# A nanobody against a Bacteroidota four-helix bundle

The starting design was a 124-residue nanobody, modelled with its CDR2 and CDR3 loops against a four-helix bundle protein from Bacteroidota, possibly one domain of a larger protein.

Target: MQNFKELHIWQESMELVKEIYIITSAYPEAEKFGLVQQMRRAAVSIPSNIAEGAGRNSLLEFKRFLTISISSSNELETQLGISEMMDFIEEDVSKELQHKINILRKRVYSFIKAIDHSTNTISKT

Starting nanobody: QVQLQESGGGLVQAGGSLRLSCTVSGRTPGSDALGWFRQAAGKGREFVAAMYVGSTLSYHTDSVKGRFTISKDSAKNTMYLQMNSLKPEDTAVYYCAHRARYTGRLSRPDDYNWGQGTQVTVSS

The predicted pose of the binder on its target:
């Protein structure tokens, strides 16, 4: 088990949540229970699943939760694209956040790849 | 009400640099934005750049991208506009602005309350 608060992927995903709350505060009131709620849920899911997976006693379980975080990041990226299409945010704001999501996703994938390498090495030994 | 005080304007040769400052007093939640608009003689108000108070997310109008950079120092309650590679076309009164209404994009002028302005003059 790892202390999830020490994980860079958790720390970065927490900052992403903050930024999603900031930008969605400016969305139209009609979206309060639509796109705003969906985006905030998807954003919160990313660090929540990293933390849940880190609390498991199994690297395989940890990997499963990290995969859920990746899926939530894809959902959030789609919702940023929709936000841009609807003119809720500027393209540059959307692109910066999508860049942050891509960096985070790559780090989560690298973490999963390290888990796969560890488990394959153990089974061959 | 948020109060805004601009400084740092002046006369500069083309290719030169200036840094504008805006001291901000009053409550500014993280979802607010601070920004810069400009108005050349005989022209309407033009968006230059803005950023969210609670993050580094920002937007710069196309004509200033790569030359101007908006930033903030939260400890000093001060926002900056670093203006490099200045052109005569950048000559205008520059206004610090605080976004108190949330109607979407950072660049919407009707969302902002404006300061008094500072003159920037770029000579050829």
């Amino acid at each position: 088990m790892q202390n999830f608060k020490e994980l860079h992927i958790w720390q970065e995903s927490m900052e992403l949540v903050k930024e999603i709350y900031i930008i969605t505060s400016a969305y139209p009131e009609a979206e309060k229970f639509g796109l705003v709620q969906q985006m905030r849920r998807a954003a919160v899911s990313i660090p929540s699943n990293i933390a849940e997976g880190a609390g498991r006693n199994s690297l395989l379980e940890f990997k499963r939760f990290l995969t859920i975080s990746i899926s939530s990041s894809n959902e959030l990226e789609t919702q940023l694209g929709i936000s841009e299409m609807m003119d809720f945010i500027e393209e540059d704001v959307s692109k910066e956040l999508q860049h942050k999501i891509n960096i985070l996703r790559k780090r989560v994938y690298s973490f999963i790849k390290a888990i796969d390498h560890s488990t394959n090495t153990i089974s061959k030994t | 009400q948020v109060q805004l005080q601009e400084s740092g304007g002046g006369l500069v040769q083309a290719g030169g640099s200036l840094r504008l400052s805006c001291t901000v007093s009053g409550r500014t939640p993280g979802s607010d934005a601070l920004g810069w608009f400009r108005q050349a003689a005989g022209k309407g108000r033009e968006f230059v750049a803005a950023m969210y108070v609670g993050s580094t997310l920002s937007y710069h109008t196309d004509s200033v991208k790569g030359r101007f950079t908006i930033s903030k120092d939260s400890a000093k309650n001060t926002m900056y506009l670093q203006m490099n590679s200045l052109k005569p076309e950048d000559t205008a009164v520059y206004y610090c602005a605080h976004r108190a209404r949330y109607t979407g994009r950072l660049s919407r002028p009707d969302d902002y309350n404006w300061g008094q302005g500072t003159q920037v003059t770029v000579s050829s």

All structures and outcomes here were computed, and none was measured. Numbering runs sequentially along each chain, without an antibody scheme.

CDR2 lay across target helices: its Tyr52 packed against Ile22 and Ile23, and its Leu57 against Glu19, Glu96 and Leu97. CDR3 reached the target's Ala26 and the loop from Asp87 to Glu90. Framework Lys65 formed a salt bridge with target Asp92.

Each candidate was made from the best design so far, called the reference, and compared with it.

## Contacts across the three CDRs

The first candidate combined G30M, S31I, Y52F and G54Y, and ranked far lower. It could not be placed confidently on the target. It had removed the hydroxyl of Tyr52 and enlarged three small binder residues, including Gly54, whose backbone had hydrogen-bonded to target Lys18. Crowding was plausible, but no one substitution could be blamed.

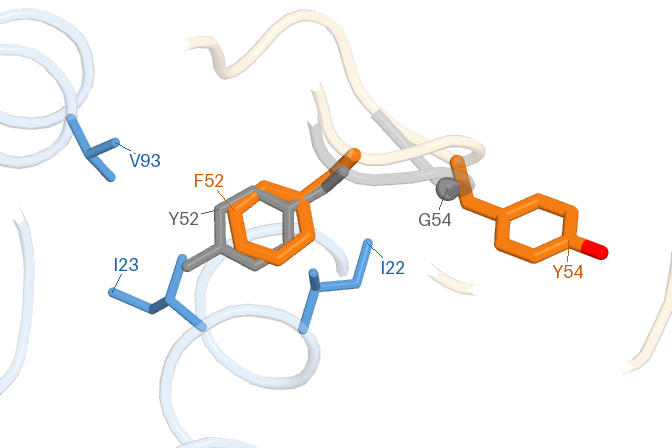
Y52F and G54Y near Ile22, Ile23 and Val93, with old side chains in gray, new ones in orange and target residues in blue. The close-ups each come from a single predicted structure, whose polar contacts are dashed; the discussion ignores those that don't recur across predictions.

G104W alone ranked lower. The binder's Gly104 had made a backbone-to-backbone hydrogen bond with target Ala26, and with tryptophan no reliable pose emerged. Such a bond brings two main chains close, probably leaving little room for a side chain.

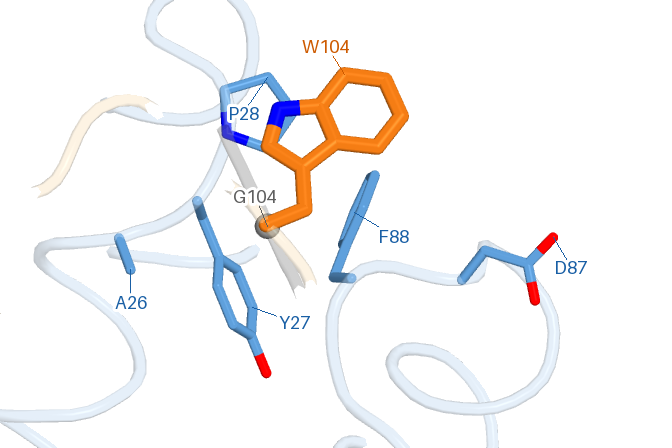
G104W beside target Ala26, Tyr27, Pro28 and Phe88.

Together, G30L, R105K, L106Y and S107K ranked far lower. The binder's Arg105 had packed along target Asp87, Ile89 and Glu90, while its Leu106 and Ser107 hydrogen-bonded to Glu90. Rewriting all three may have disturbed that grip, though the pose was too uncertain to tell.

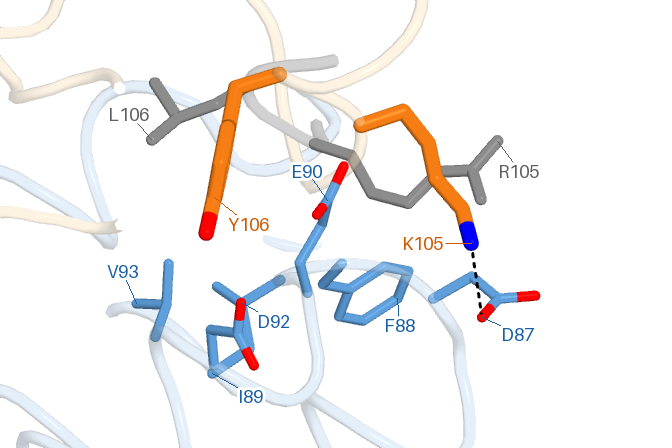
R105K and L106Y near target Asp87, Ile89 and Glu90.

The candidate carrying S55N, L57V, Y59P and S107R also ranked far lower, with no dependable placement. It shortened the binder's Leu57 and removed the Tyr59 ring that had rested on target Glu90 and Asp92. The proline could also have distorted the strand.

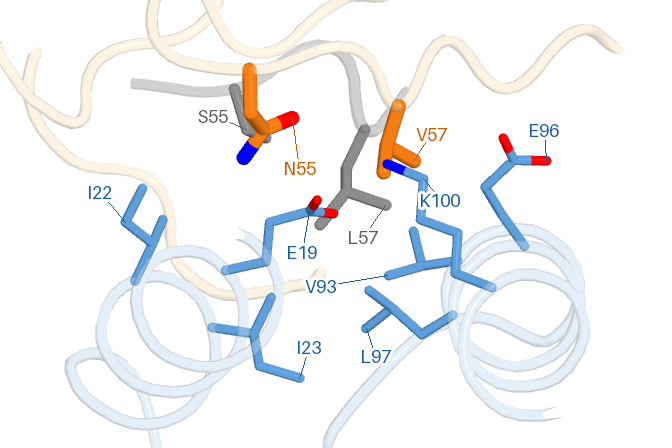
L57V and S55N near target Glu19, Ile22, Glu96 and Leu97.

Pairing G104R with S107D gave a far lower rank and an unresolved pose. Arginine added bulk beside target Ala26, and aspartate brought a negative charge toward target Glu90. Either could have been responsible.

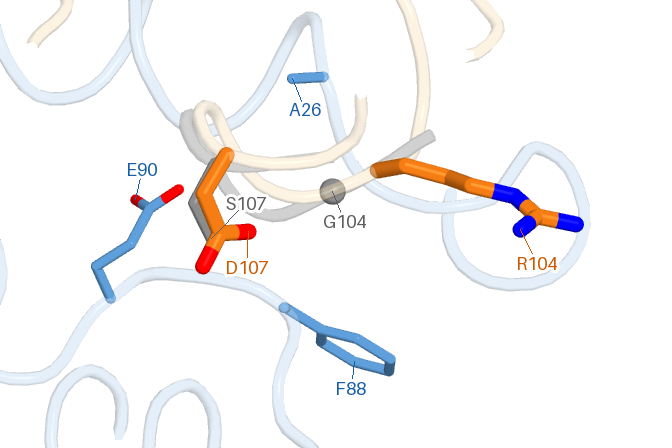
G104R and S107D with target Ala26, Phe88 and Glu90.

## CDR2 on the helices

By itself, L57P ranked far lower, and the model no longer settled on a binding position. The binder's leucine had touched target Leu97 and two glutamates, whose side chains have nonpolar stems. Proline is shorter and restricts the backbone, so it probably could not fill the same space.

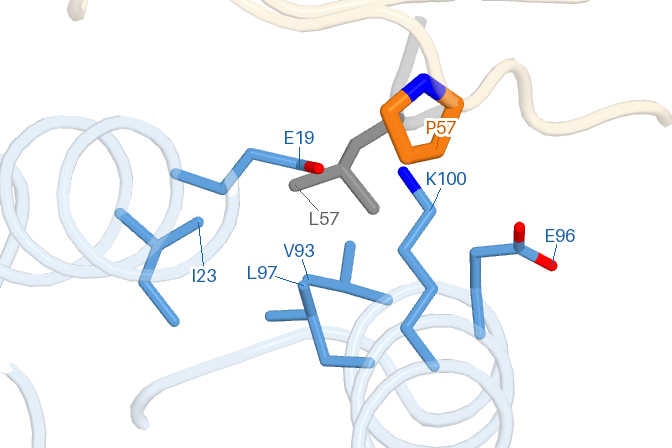
L57P facing target Glu19, Val93, Glu96 and Leu97.

A far lower rank followed Y52Q, again without a trustworthy pose. The binder's tyrosine had laid its ring against target Ile22 and Ile23. A flexible, polar glutamine was likely a poor cover for these hydrophobic residues.

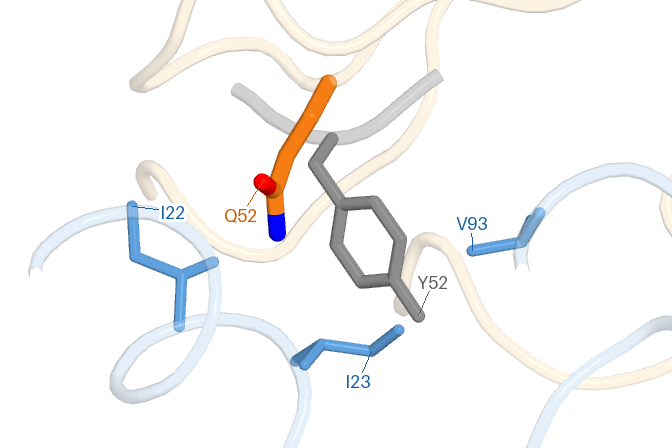
Y52Q beside target Ile22, Ile23 and Val93.

L57Y ranked far lower too, and its placement was uncertain. Since both a smaller and a larger residue had fared badly alone, the space between the target's helices appeared to select for shape as well as hydrophobicity.

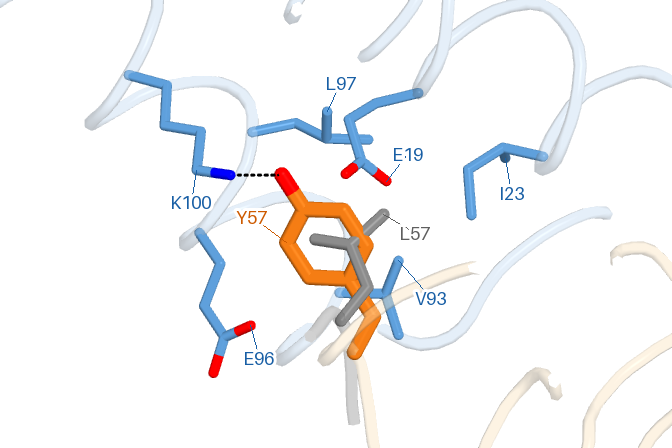
L57Y among target Glu19, Ile23, Glu96 and Leu97.

## CDR2 and CDR3 together

With G54L, S55N, Y59R and R105L, the candidate ranked far lower. The replaced residues had touched target Lys18, Glu19 and the stretch from Asp87 to Asp92. Arginine at binder position 59 might seem suited to its acidic neighbours, but no credible pose was available to show such a pairing.

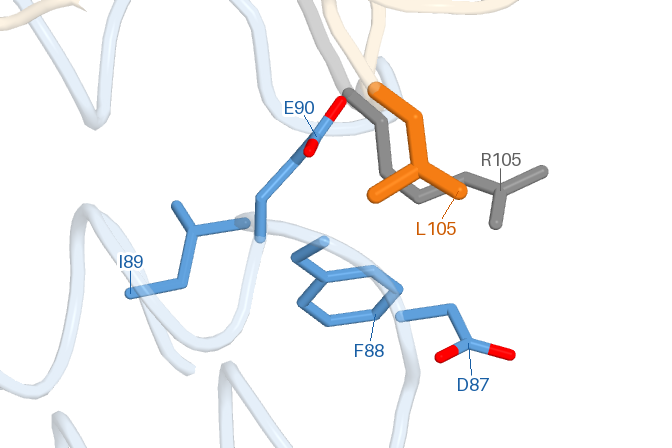
R105L beside target Asp87, Phe88, Ile89 and Glu90.

The set S55R, L57M, Y59R and R105G ranked far lower as well, leaving the binding mode undefined. It exchanged the binder's branched Leu57 for flexible methionine and removed the side chain that had lain along target Asp87 to Glu90. The two new arginines evidently did not compensate.

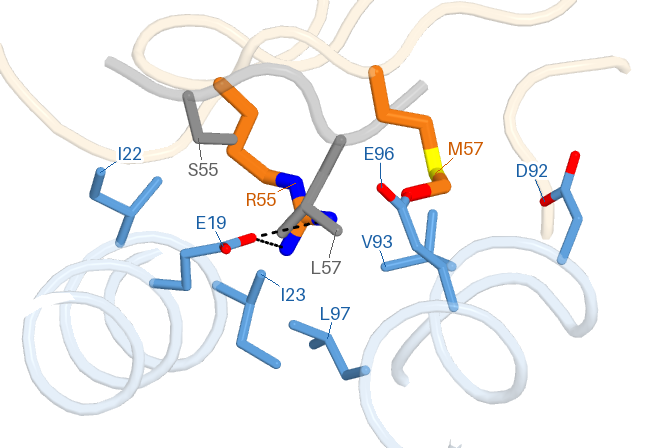
L57M and S55R near target Glu19, Ile22, Glu96 and Leu97.

S55R, R99W, R105I and S107K together produced a far lower rank and no clear pose. The binder's Arg99 had only grazed target Ala26, whereas the other three positions had made firmer contacts with Glu19 or the loop around Glu90. Their separate effects could not be distinguished.

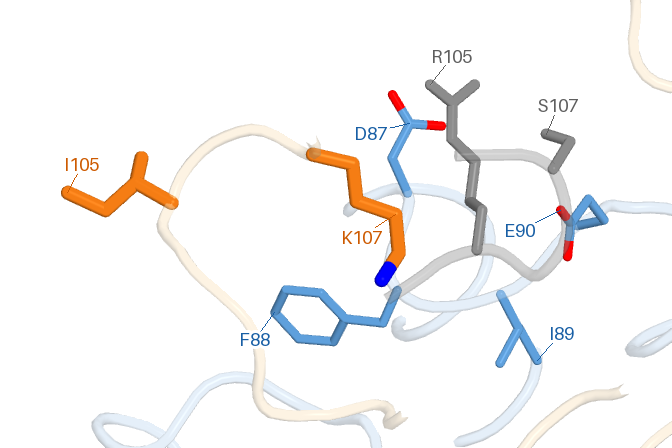
R105I and S107K, laid onto the earlier design's pose, near target Asp87, Ile89 and Glu90.

The combination of S55T, A100G, T103Y and R105K ranked higher and became the reference. The binder's Thr55 kept the contact with target Glu19 and, with its extra methyl group, also reached Ile22. Where Thr103 had merely brushed target Ala26, Tyr103 packed against Tyr27, Pro28 and Glu29 and hydrogen-bonded to Glu29. Lys105 preserved the arginine's packing and added a salt bridge to target Asp87. Position 100 had no stable contact before or after.

The credit could not be divided among the four. R105K had also appeared in a candidate that ranked far lower, a reminder that a group's result says little about each member.

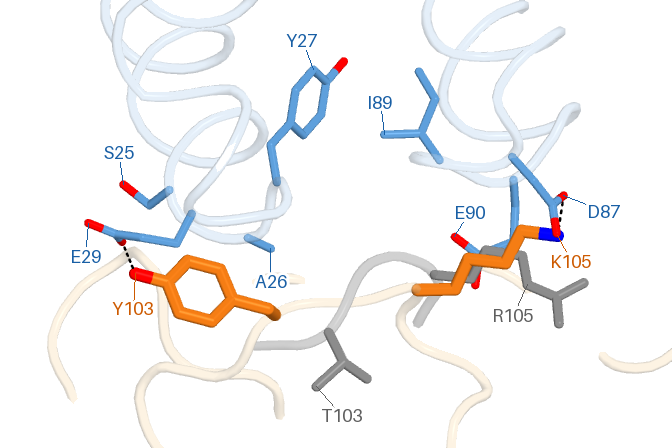
R105K and T103Y with target Tyr27, Glu29, Asp87, Ile89 and Glu90.

## CDR1 and the edge of the site

Adding S31T and S58A gave a higher rank, and both were carried forward. The binder's Ser31 had scarcely reached target Ile22 and Ser25, whereas threonine packed against both. Position 58 stayed in marginal contact with target Asp92 and Val93, and the binder's unchanged Thr56 gained a hydrogen bond to target Lys100. The added methyl at position 31 was a plausible contributor, although it was not tested alone.

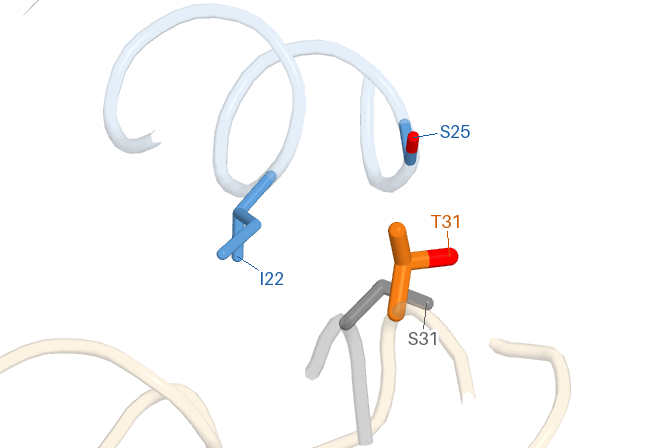
S31T beside target Ile22 and Ser25.

Y102G ranked higher and joined the reference. By then the binder's Tyr102 only skimmed target Ser25 and Ala26. Glycine kept a faint contact with Ala26, and neighbouring Tyr103 lost its packing against target Glu29. These contacts did not explain the gain, though a more flexible loop may have helped.

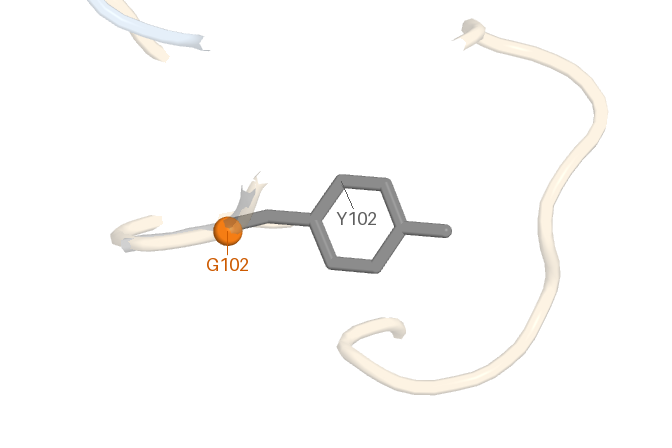
Y102G, with no target residue close enough to be drawn.

## CDR3 and its CDR2 neighbours

On its own, S107K ranked far lower. The binder's Ser107 had held target Glu90 through both its backbone and its side chain, and lysine kept only the backbone hydrogen bond. Despite the opposite charges, no salt bridge appeared. A short, well-placed hydroxyl seemed to matter more than charge, consistent with the low rank of every candidate that replaced this serine.

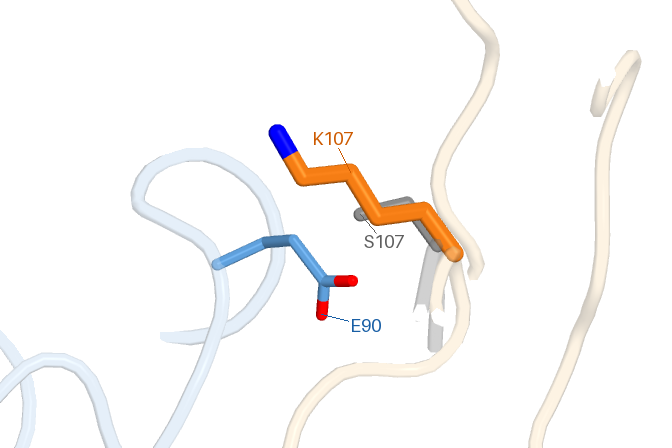
S107K beside target Glu90.

R101P ranked lower. Neither residue at this binder position touched the target consistently, so contacts offered no explanation. Proline may have constrained CDR3 unfavorably.

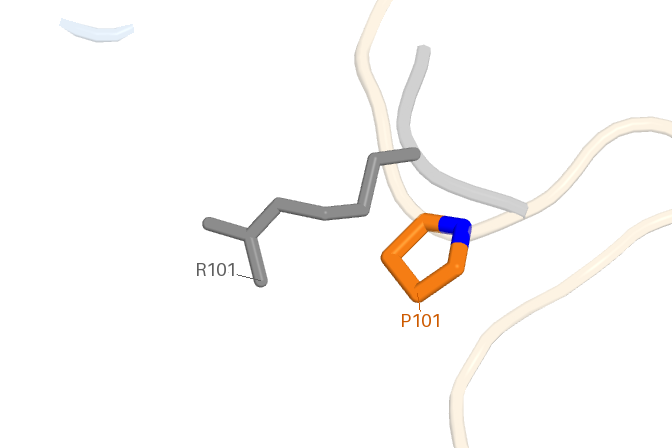
R101P, with no target residue near enough to be shown.

The candidate with T55I, T56R, Y59L and G104N ranked far lower. The binder's Ile55 added contact with target Lys18, and Leu59 still packed on Glu90 and Asp92. However, Arg56 lost the hydrogen bond to target Lys100, a residue of like charge, and Asn104 lost the backbone bond to Ala26. Contacts of the binder's Tyr52 with target Val93 and of its Leu57 with Glu19 also disappeared. These losses probably outweighed the added packing.

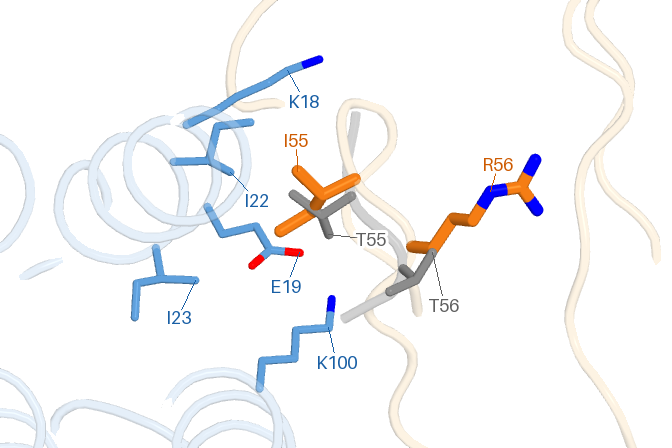
T55I and T56R near target Lys18, Glu19, Ile22 and Lys100.

## The interface as a whole

The best design carried S31T, S55T, S58A, A100G, Y102G, T103Y and R105K. It ranked far higher than the start, and its interface was predicted with confidence.

Best design: QVQLQESGGGLVQAGGSLRLSCTVSGRTPGTDALGWFRQAAGKGREFVAAMYVGTTLAYHTDSVKGRFTISKDSAKNTMYLQMNSLKPEDTAVYYCAHRGRGYGKLSRPDDYNWGQGTQVTVSS

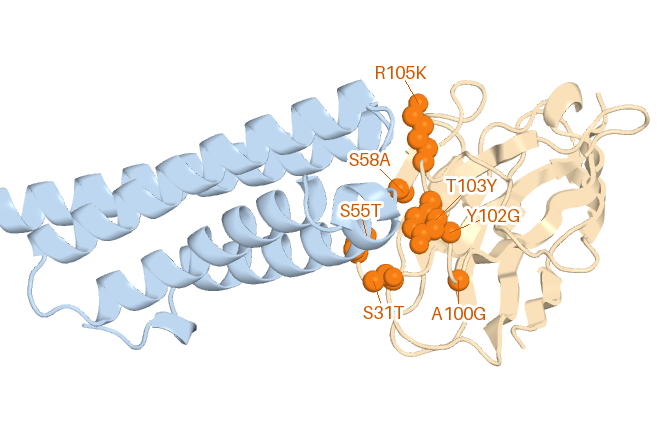
The whole final complex, with the target in pale blue, the binder in pale orange and side chains that differ from the start as orange spheres.

On the helices, the predictions favored an aromatic Tyr52 over target Ile22, Ile23 and Val93, and a leucine at binder position 57 against Glu19, Val93, Glu96 and Leu97. Small residues surrounded them in the best design: Thr31 and Thr55 packed on target Ile22, Gly54 bonded to Lys18, and Thr56 bonded to Lys100.

At the target's loops, they favored Gly104 for the backbone bond to Ala26, and Ser107, alongside the Leu106 backbone, for holding Glu90. Glycine was preferred to tyrosine at binder position 102. With less direct support, they favored Tyr103 against target Ala26 to Pro28, Lys105 paired with Asp87, and Tyr59 and Lys65 beside Asp92.

The predictions argued against bulk at binder position 104, glutamine at 52, tyrosine at 57, and proline at 57 or 101. They also discouraged trading the Ser107 hydroxyl for a long positive side chain merely because the target surface was acidic.